Target: Acetate operon repressor, from Actinomycetes: MLYEGARFPLGVVSAGLVVLSMLPDREVEDYLSTVDLTAEWGPAHRAEDVRARVARTREDGYSTNPGLVVEGSWGMAAAVFTPGGEPAWALTLTGVESRFREERRGELGALLLKEAHALTNVLRQPS

Starting design, an antibody Fv, heavy chain then light chain, each numbered sequentially: VH: EVQLVQSGAEVKKPGASVKVSCKASGYISFLILLHWVRQAPGQGLEWMGRIFLVTAETNYAQKFQGRVTMTRDTSISTAYMELSRLRSDDTAVYYCARGFKMYWGQGTLVTVSS VL: QSVLTQPPSVSEAPRQRVTISCSGSSSNTGLENYHWYQQLPGKAPKLLIYYDDFRAAGVSDRFSGSKSGTSASLAISGLQSEDEADYYCAAIDPILLTVVFGGGTKLTVL

The two are predicted to dock like this:
């Protein structure tokens, strides 16, 4: 379930996390050293916890949000890149946690990455 | 589904360099975090390093620091591992592998002999 | 220097249960997220368990993983002759994504 009307900084929810994760290490550390996500988003958003999620996202190629913002909800995201190589958008899947069991996450993640890659290629096509 | 196809076997003299390629096929994910792992004959697995293909940022095992270079060419979805100043104990099968989803390449035998 | 210690070999009778240990040293305190690989003779390694206790796709529920502190275990129940292989644990730094492999364990089914 998506919470409409909310704004999410980098590193929060699957979309913000995947975009943060696709930045160079220098930029990730600069961001985490200048923001405190715990005040608004809770204790699961300490810098060290976000770093671990960035690392896992880089390993997977996609991000997950296992109810960190809304209990019982679940999301996945993959980055979509501009022609210049910037991670400017995220392609997301959202829903209830029961639909994102671990055995399904690998399959859904692969599909999400394939579609995000296809969309990036469309954006890179000459006029 | 991602498949990893590596370049063919090589025979090298001591002191030379080798560059092994690893190409992702099927749908292409330029977001793959790739590890390089080798296995000498009759020995266990030895991690050499990894590369994050999006940024080309690397981290190498201390044993190989200064001799290994990992790169990629995103336009052809191909990663490379180059090992310089080869010695006989570098004879091994070299694998590329994707993290916990572990599509391993088929391996590339590099033989270093005089 | 990080080290993961596995027994060099284990053996057990068919249909029985075996556990393969993977012990870290105190210098491994920053390493987390243990994975387990099966390597059949002449083949590339194959993932069995990732992030301590998740089974890879297509892996039988006879295989299970667990972690306690810096130690991990792979359990195989209902042993079959095709389970004869080398088994490797690996630990991953959760930030740097650097990897340490255990020395491997040869499983024999008697």
């Amino acid at each position: 379930m998506l919470y409409e009307g909310a704004r999410f900084p980098l590193g929060v929810v699957s979309a913000g996390l995947v975009v943060l994760s696709m930045l160079p290490d220098r930029e990730v550390e600069d961001y985490l050293s200048t923001v405190d996500l715990t005040a608004e988003w809770g204790p699961a958003h300490r810098a060290e916890d976000v770093r671990a999620r960035v690392a896992r996202t880089r390993e997977d190629g996609y991000s997950t949000n296992p109810g960190l913002v809304v209990e019982g909800s679940w999301g996945m995201a993959a980055a979509v890149f501009t022609p210049g190589g910037e991670p400017a958008w995220a392609l997301t899947l959202t829903g209830v946690e029961s639909r994102f069991r671990e055995e399904r996450r690998g399959e859904l993640g692969a599909l999400l990455l394939k579609e995000a890659h296809a969309l990036t290629n469309v954006l890179r096509q000459p006029s | 589904e991602v498949q990893l196809v590596q370049s063919g076997a090589e025979v090298k003299k001591p002191g030379a360099s080798v560059k092994v390629s690893c190409k992702a096929s099927g749908y292409i994910s330029f977001l793959i975090l790739l590890h390089w792992v080798r296995q000498a004959p009759g020995q266990g697995l030895e991690w050499m390093g990894r590369i994050f293909l999006v940024t080309a940022e690397t981290n190498y095992a201390q044993k190989f620091q200064g001799r290994v270079t990992m790169t990629r060419d995103t336009s052809i979805s191909t990663a490379y591992m180059e090992l310089s100043r080869l010695r006989s104990d570098d004879t091994a099968v070299y694998y590329c592998a994707r993290g916990f989803k572990m599509y391993w390449g088929q391996g590339t035998l590099v033989t270093v002999s005089s | 220097q990080s080290v993961l210690t596995q027994p060099p070999s284990v053996s057990e009778a068919p249909r029985q249960r075996v556990t393969i240990s993977c012990s870290g040293s105190s210098s491994n305190t920053g390493l987390e997220n243990y994975h387990w690989y099966q390597q059949l003779p002449g083949k590339a390694p194959k993932l069995l368990i990732y992030y301590d206790d998740f089974r890879a796709a297509g892996v039988s529920d006879r295989f299970s993983g667990s972690k306690s502190g810096t130690s991990a275990s792979l359990a195989i129940s209902g042993l079959q002759s095709e389970d004869e292989a080398d088994y490797y644990c690996a630990a991953i730094d959760p930030i740097l994504l650097t990897v340490v492999f255990g020395g491997g364990t040869k499983l024999t089914v008697l």

The binding changes described here come from how a structure prediction model rates each variant's interface; the structures are computed too, and nothing has been measured.

## Step 1: heavy Y27T + heavy F30Y

The reference at this point is the starting design. Both edits fall in the first heavy CDR loop. Tyr27 lies against target Lys114, while Phe30 only grazes target Phe81. With both changed, computed binding goes down sharply, and the reference stays. The model settles on no pose, so the new contacts are unknown. Threonine lacks the aromatic ring that tyrosine offers the lysine, which may contribute.

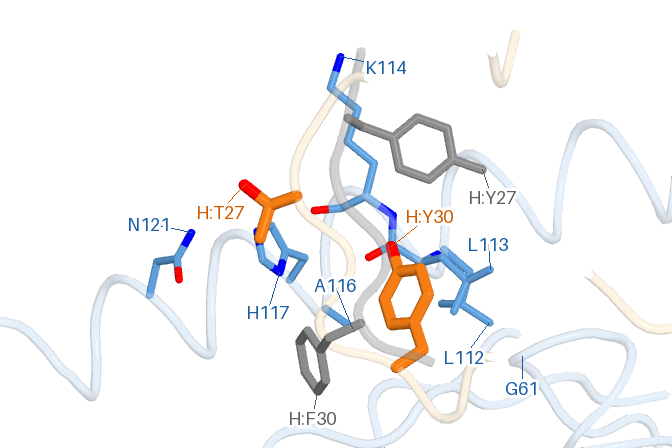
Heavy Y27T and F30Y laid onto the reference pose, near target Lys114 and His117; old side chains are gray, new ones orange and target residues blue. Only one of the repeated predictions is pictured each time, with dashes for its possible hydrogen bonds; only those that persist from model to model count as bonds in the text.

## Step 2: heavy F52I + light Y51Q

Heavy Phe52, in the second heavy CDR, covers target Met22 and Arg58. Light Tyr51, in the second light CDR, sits on target Arg56. Predicted binding is greatly reduced by the pair, so neither edit is kept. No reliable pose comes back. Each edit removes an aromatic ring beside an arginine, a plausible cause, but the two can't be separated.

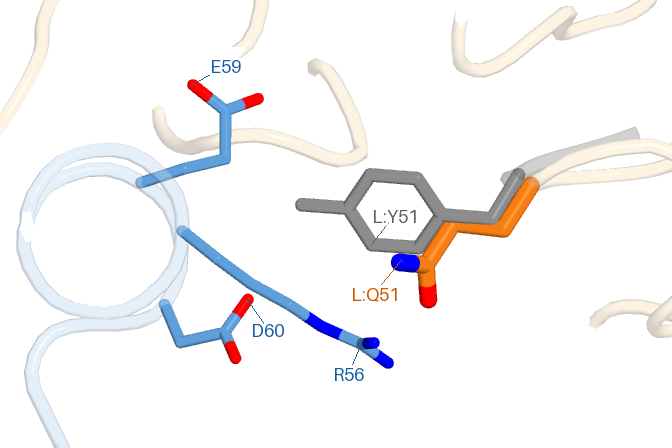
Light Y51Q laid onto the reference pose, near target Arg56, Glu59 and Asp60.

## Step 3: heavy Y27G + light Y51P

The same two tyrosines as before are in play: heavy Tyr27 against target Lys114, light Tyr51 against target Arg56. Again the computed binding drops by a wide margin, and the reference is unchanged. The model can't place the variant with confidence. Glycine has no side chain to cover the lysine, and proline has no aromatic ring for the arginine; either loss could matter.

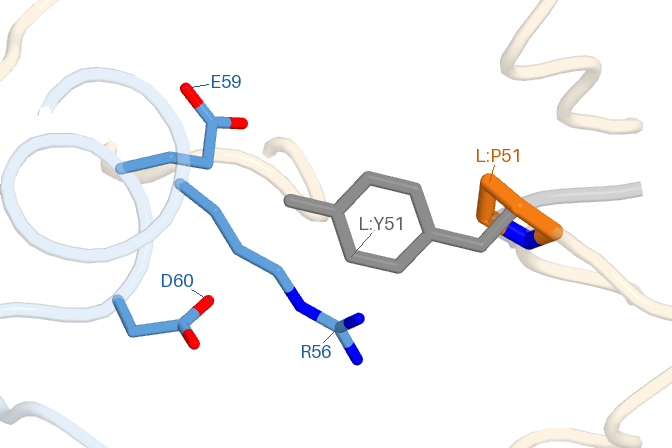
Light Y51P laid onto the reference pose, near target Arg56, Glu59 and Asp60.

## Step 4: heavy F30W + light L97F

Heavy Phe30 still makes only slight contact with target Phe81. Light Leu97, in the third light CDR, rests on target Ala55. Both edits enlarge a hydrophobic side chain. Predicted binding is much reduced and the edits are dropped. With no dependable pose, the contacts don't explain the result; extra bulk that fits poorly is one possibility.

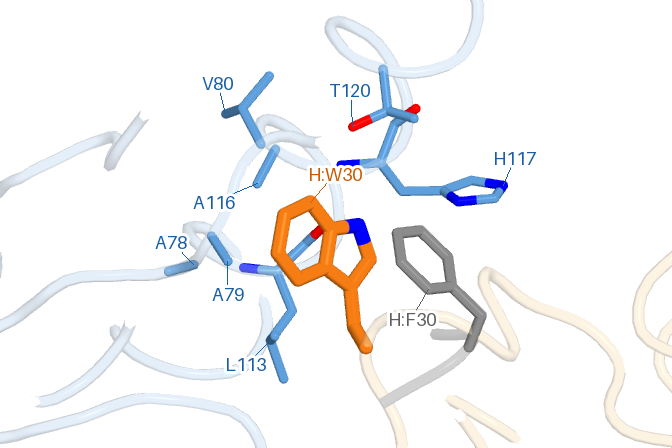
Heavy F30W laid onto the reference pose, near target Ala79, Leu113 and His117.

## Step 5: light Y51L + light L97N

Both edits are on the light chain, where Tyr51 meets target Arg56 and Leu97 meets target Ala55. Computed binding goes down steeply, leaving the reference in place. The modelled pose is too uncertain to read. Asparagine is a polar replacement for a leucine that faces an alanine, and leucine at 51 gives up the ring; both may hurt.

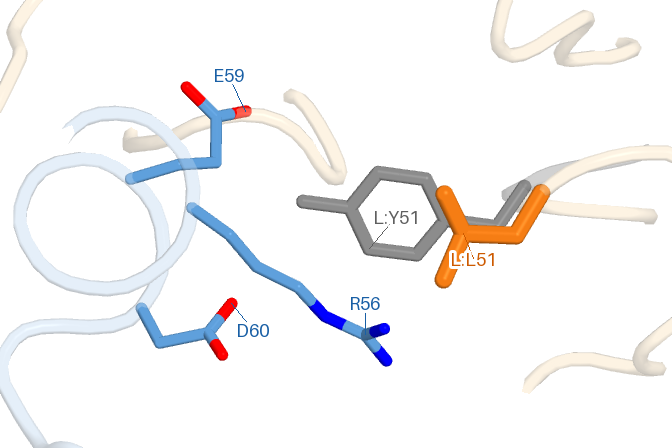
Light Y51L laid onto the reference pose, near target Arg56, Glu59 and Asp60.

## Step 6: heavy F30G + light Y51L

Light Y51L returns, now with glycine in place of heavy Phe30, the residue that just brushes target Phe81. The outcome is another large fall in predicted binding, and the reference holds. No trustworthy pose emerges. Leucine keeps tyrosine's hydrophobic character but not its ring or hydroxyl, which may be what target Arg56 misses.

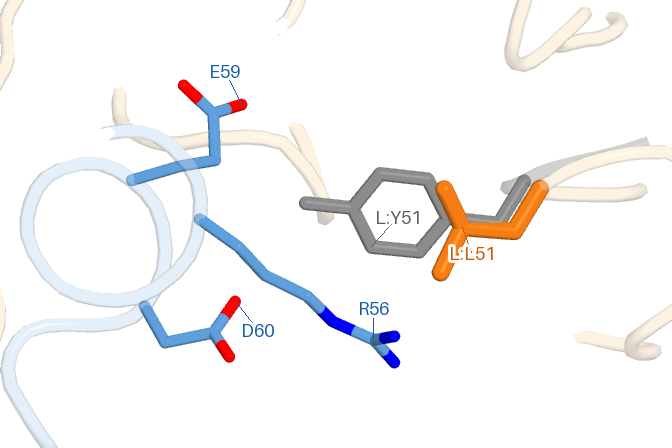
Light Y51L laid onto the reference pose, near target Arg56, Glu59 and Asp60.

## Step 7: heavy F30L + heavy L31H

These neighbors in the first heavy CDR both face target Phe81: Phe30 faintly, Leu31 in firm contact. Predicted binding is improved, and both edits carry forward into a new reference. Leu30 now packs against target Phe81. His31 reaches target Gly61, Ala79, Phe81 and Leu113, and its side chain hydrogen-bonds to the backbone of Ala79. Histidine can pair a ring with a polar group, which probably suits this spot, though the share due to F30L is unknown.

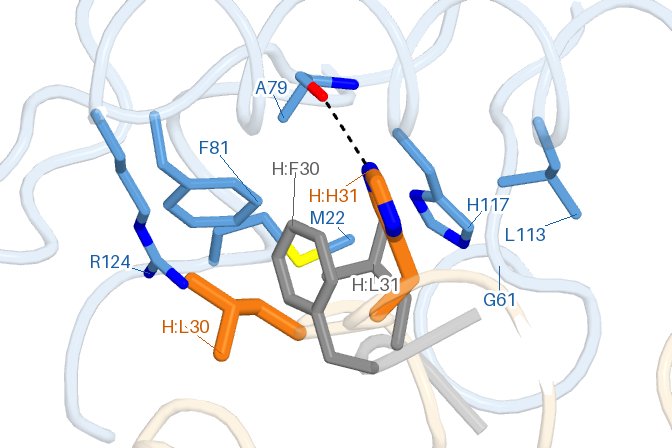
Heavy F30L and L31H near target Ala79, Phe81 and Leu113.

## Step 8: heavy I28T + heavy F100K

In the new reference, heavy Ile28 lightly touches target His117. Phe100, in the third heavy CDR, hydrogen-bonds to target Glu59 through its own backbone. Computed binding goes down heavily, so the reference remains. The pose is not reliable. A lysine near a glutamate might look favorable on charge, so the contacts leave this result unexplained.

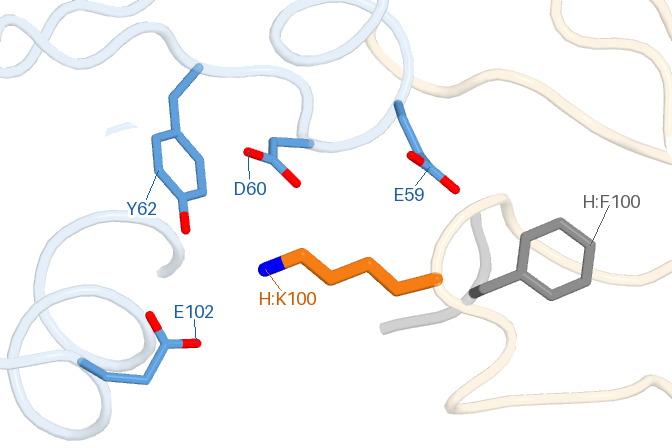
Heavy F100K near target Glu59, Asp60 and Glu102.

## Step 9: heavy R98K + light F54Q

Heavy Arg98 makes weak contact with target Asp60, Gly61 and Leu113. Light Phe54 lies on target Glu102. Together the edits bring a large loss in predicted binding, and neither is adopted. The model offers no firm pose. R98K keeps the positive charge, whereas F54Q discards a ring, so the second change is the larger in character; which one does the damage is not shown.

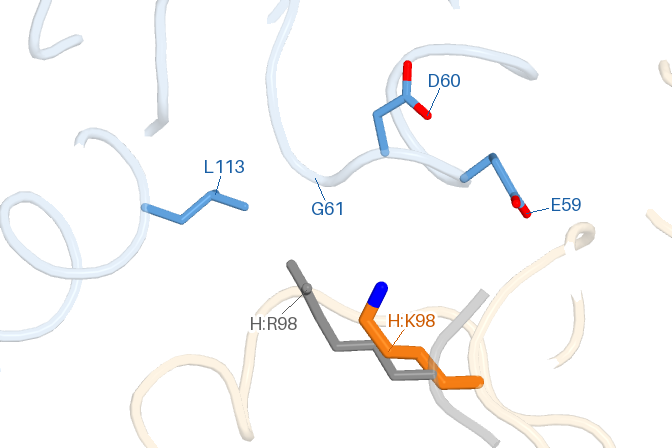
Heavy R98K near target Asp60, Gly61 and Leu113.

## Step 10: heavy H31W + light I95W

Heavy His31 has the contacts gained in step 7, including the hydrogen bond to the target's Ala79 backbone. Light Ile95 packs against target Arg51 and Ala52. With tryptophan at both places, predicted binding is far lower, and the reference keeps its histidine and isoleucine. No clear pose results. Tryptophan is much bulkier than either original and may not fit.

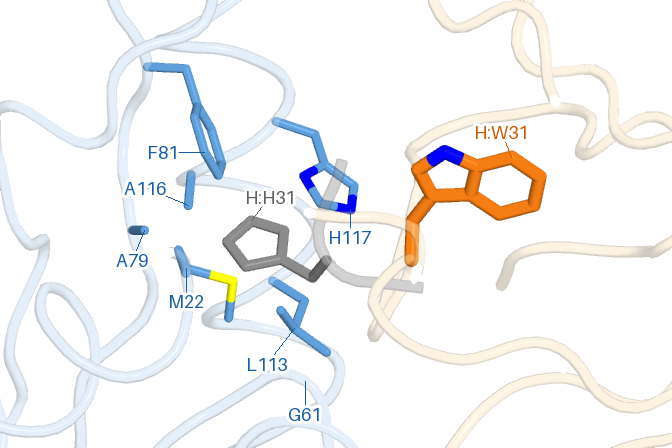
Heavy H31W laid onto the reference pose, near target Ala79, Phe81 and Leu113.

## Step 11: heavy S29A + heavy L33K

Heavy Ser29 sits against target His117, and heavy Leu33 against target Arg58. Computed binding goes down strongly; the reference does not change. The variant has no confident placement. Lysine at 33 would bring a positive charge toward an arginine, a likely source of repulsion, although S29A also removes a hydroxyl.

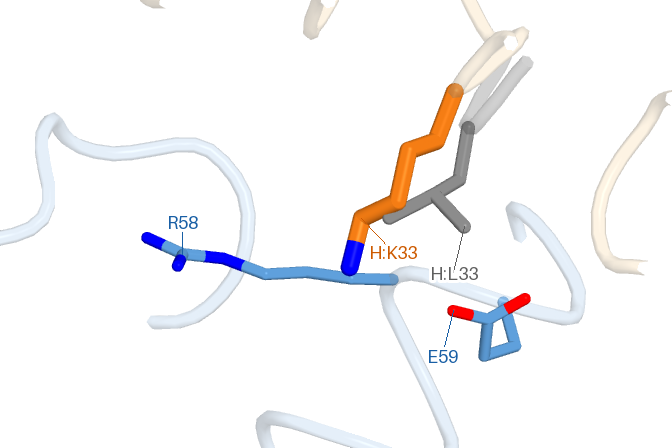
Heavy L33K near target Arg58 and Glu59.

## Step 12: heavy F52L + light I95L

Heavy Phe52 is still on target Met22 and Arg58, and light Ile95 on target Arg51 and Ala52. Predicted binding is severely reduced, and both originals stay. The new pose can't be trusted. I95L swaps like for like in size and polarity, while F52L loses an aromatic ring, so position 52 is the likelier cause, without proof.

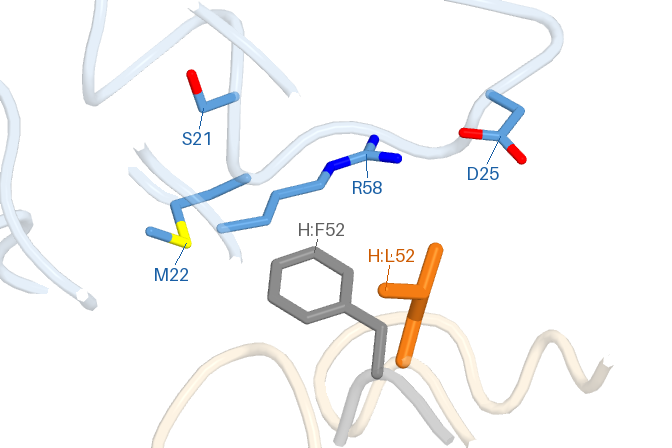
Heavy F52L laid onto the reference pose, near target Met22, Asp25 and Arg58.

## Step 13: heavy I28T + heavy F52N

Heavy Ile28 has its light touch on target His117, and Phe52 its packing on target Met22 and Arg58. The result is a large drop in computed binding, and the edits are set aside. This time there is a pose to read, and it has shifted. Thr28 has no steady contact and Asn52 only skims target Arg58. Elsewhere, heavy His31 loses its hydrogen bond to Ala79 and its packing on Leu113, and light Ile95 lets go of Arg51. Small, polar asparagine probably can't replace phenylalanine's packing.

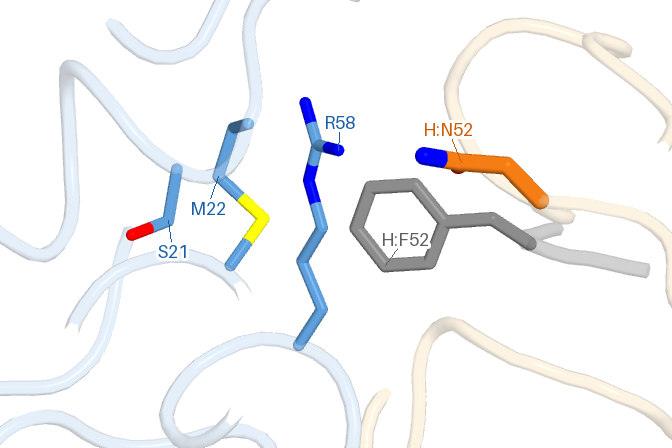
Heavy F52N near target Ser21, Met22 and Arg58.

## Step 14: heavy L33V + light I95K

Heavy Leu33 packs on target Arg58; light Ile95 packs on target Arg51 and Ala52. Predicted binding is improved, and both edits enter the reference. Val33 touches target Arg58 and Glu59 and forms a backbone-to-backbone hydrogen bond with Arg58. Lys95 has no steady contact, perhaps because its charge matches that of Arg51. Heavy Ile32 gains packing on target Glu59 and Asp60, and light Tyr51 on Asp60, while light Leu97 leaves Ala55. Which edit drives the gain is unresolved.

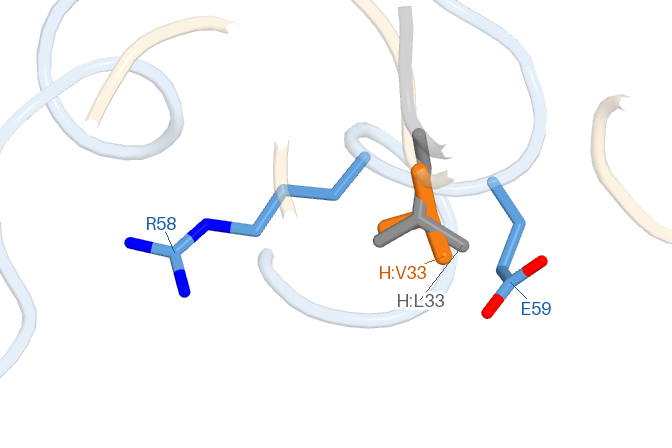
Heavy L33V near target Arg58 and Glu59.

## Step 15: heavy I32F + heavy V33Y

Heavy Ile32 packs on target Glu59, Asp60 and Gly61. Val33 has the contacts described in step 14. Computed binding goes up again, and both edits are kept. Phe32 now covers target Asp60, Gly61 and Leu113. Tyr33 keeps the backbone hydrogen bond with Arg58 and packs on Ala55, Arg58 and Glu59; heavy His31 also packs on Ala79. The larger aromatic side chains likely cover more of the target, though their effects aren't separated.

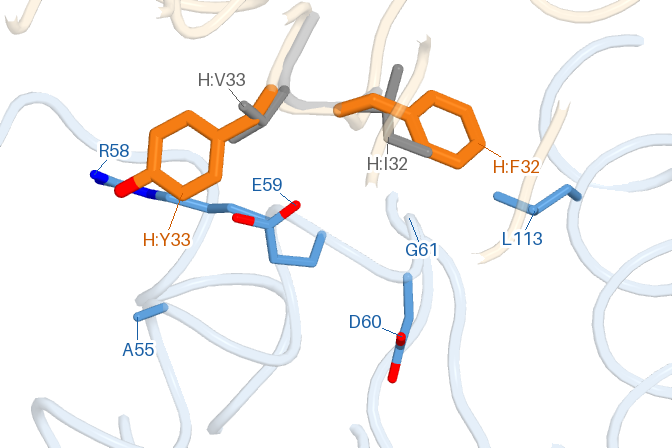
Heavy I32F and V33Y near target Arg58, Asp60 and Leu113.

The design from step 15 is the overall best, with predicted binding far better than the starting design's. It carries heavy F30L, L31H, I32F and L33Y, plus light I95K.

Final design, heavy chain then light chain: VH: EVQLVQSGAEVKKPGASVKVSCKASGYISLHFYLHWVRQAPGQGLEWMGRIFLVTAETNYAQKFQGRVTMTRDTSISTAYMELSRLRSDDTAVYYCARGFKMYWGQGTLVTVSS VL: QSVLTQPPSVSEAPRQRVTISCSGSSSNTGLENYHWYQQLPGKAPKLLIYYDDFRAAGVSDRFSGSKSGTSASLAISGLQSEDEADYYCAAIDPKLLTVVFGGGTKLTVL

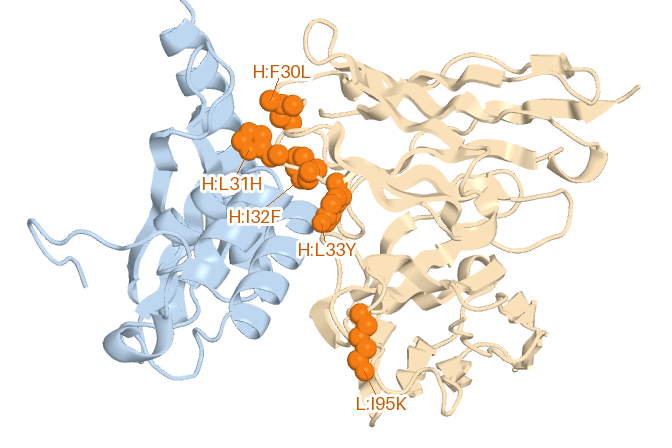
The whole final complex, target pale blue and binder pale orange, with side chains that differ from the start as orange spheres.

## What this target wants from a binder

The predictions favor a first heavy CDR rich in aromatic side chains. Tyr27 lies along target Leu113, Lys114 and His117, and both replacements tried there came with large losses. At 31, histidine is favored over leucine or tryptophan, and at 32 and 33, phenylalanine and tyrosine, though each of these edits had a partner. Lysine at 33, beside Arg58, is best avoided. Position 30 does well with leucine; tyrosine, tryptophan and glycine all appeared in poor variants.

Heavy Phe52 should stay aromatic: isoleucine, leucine and asparagine all accompanied steep drops. The same holds for light Tyr51, which meets target Arg56 and Asp60 and fared badly as glutamine, proline or leucine. Light Phe54, on Glu102, is probably worth keeping.

The target's acidic patch welcomes polar and positive partners: in the final model heavy Lys101 forms a salt bridge with Asp60, and heavy His35 hydrogen-bonds to Glu59. Neither was varied. Light 95 seems not to need a target contact, since lysine there makes none in a better design.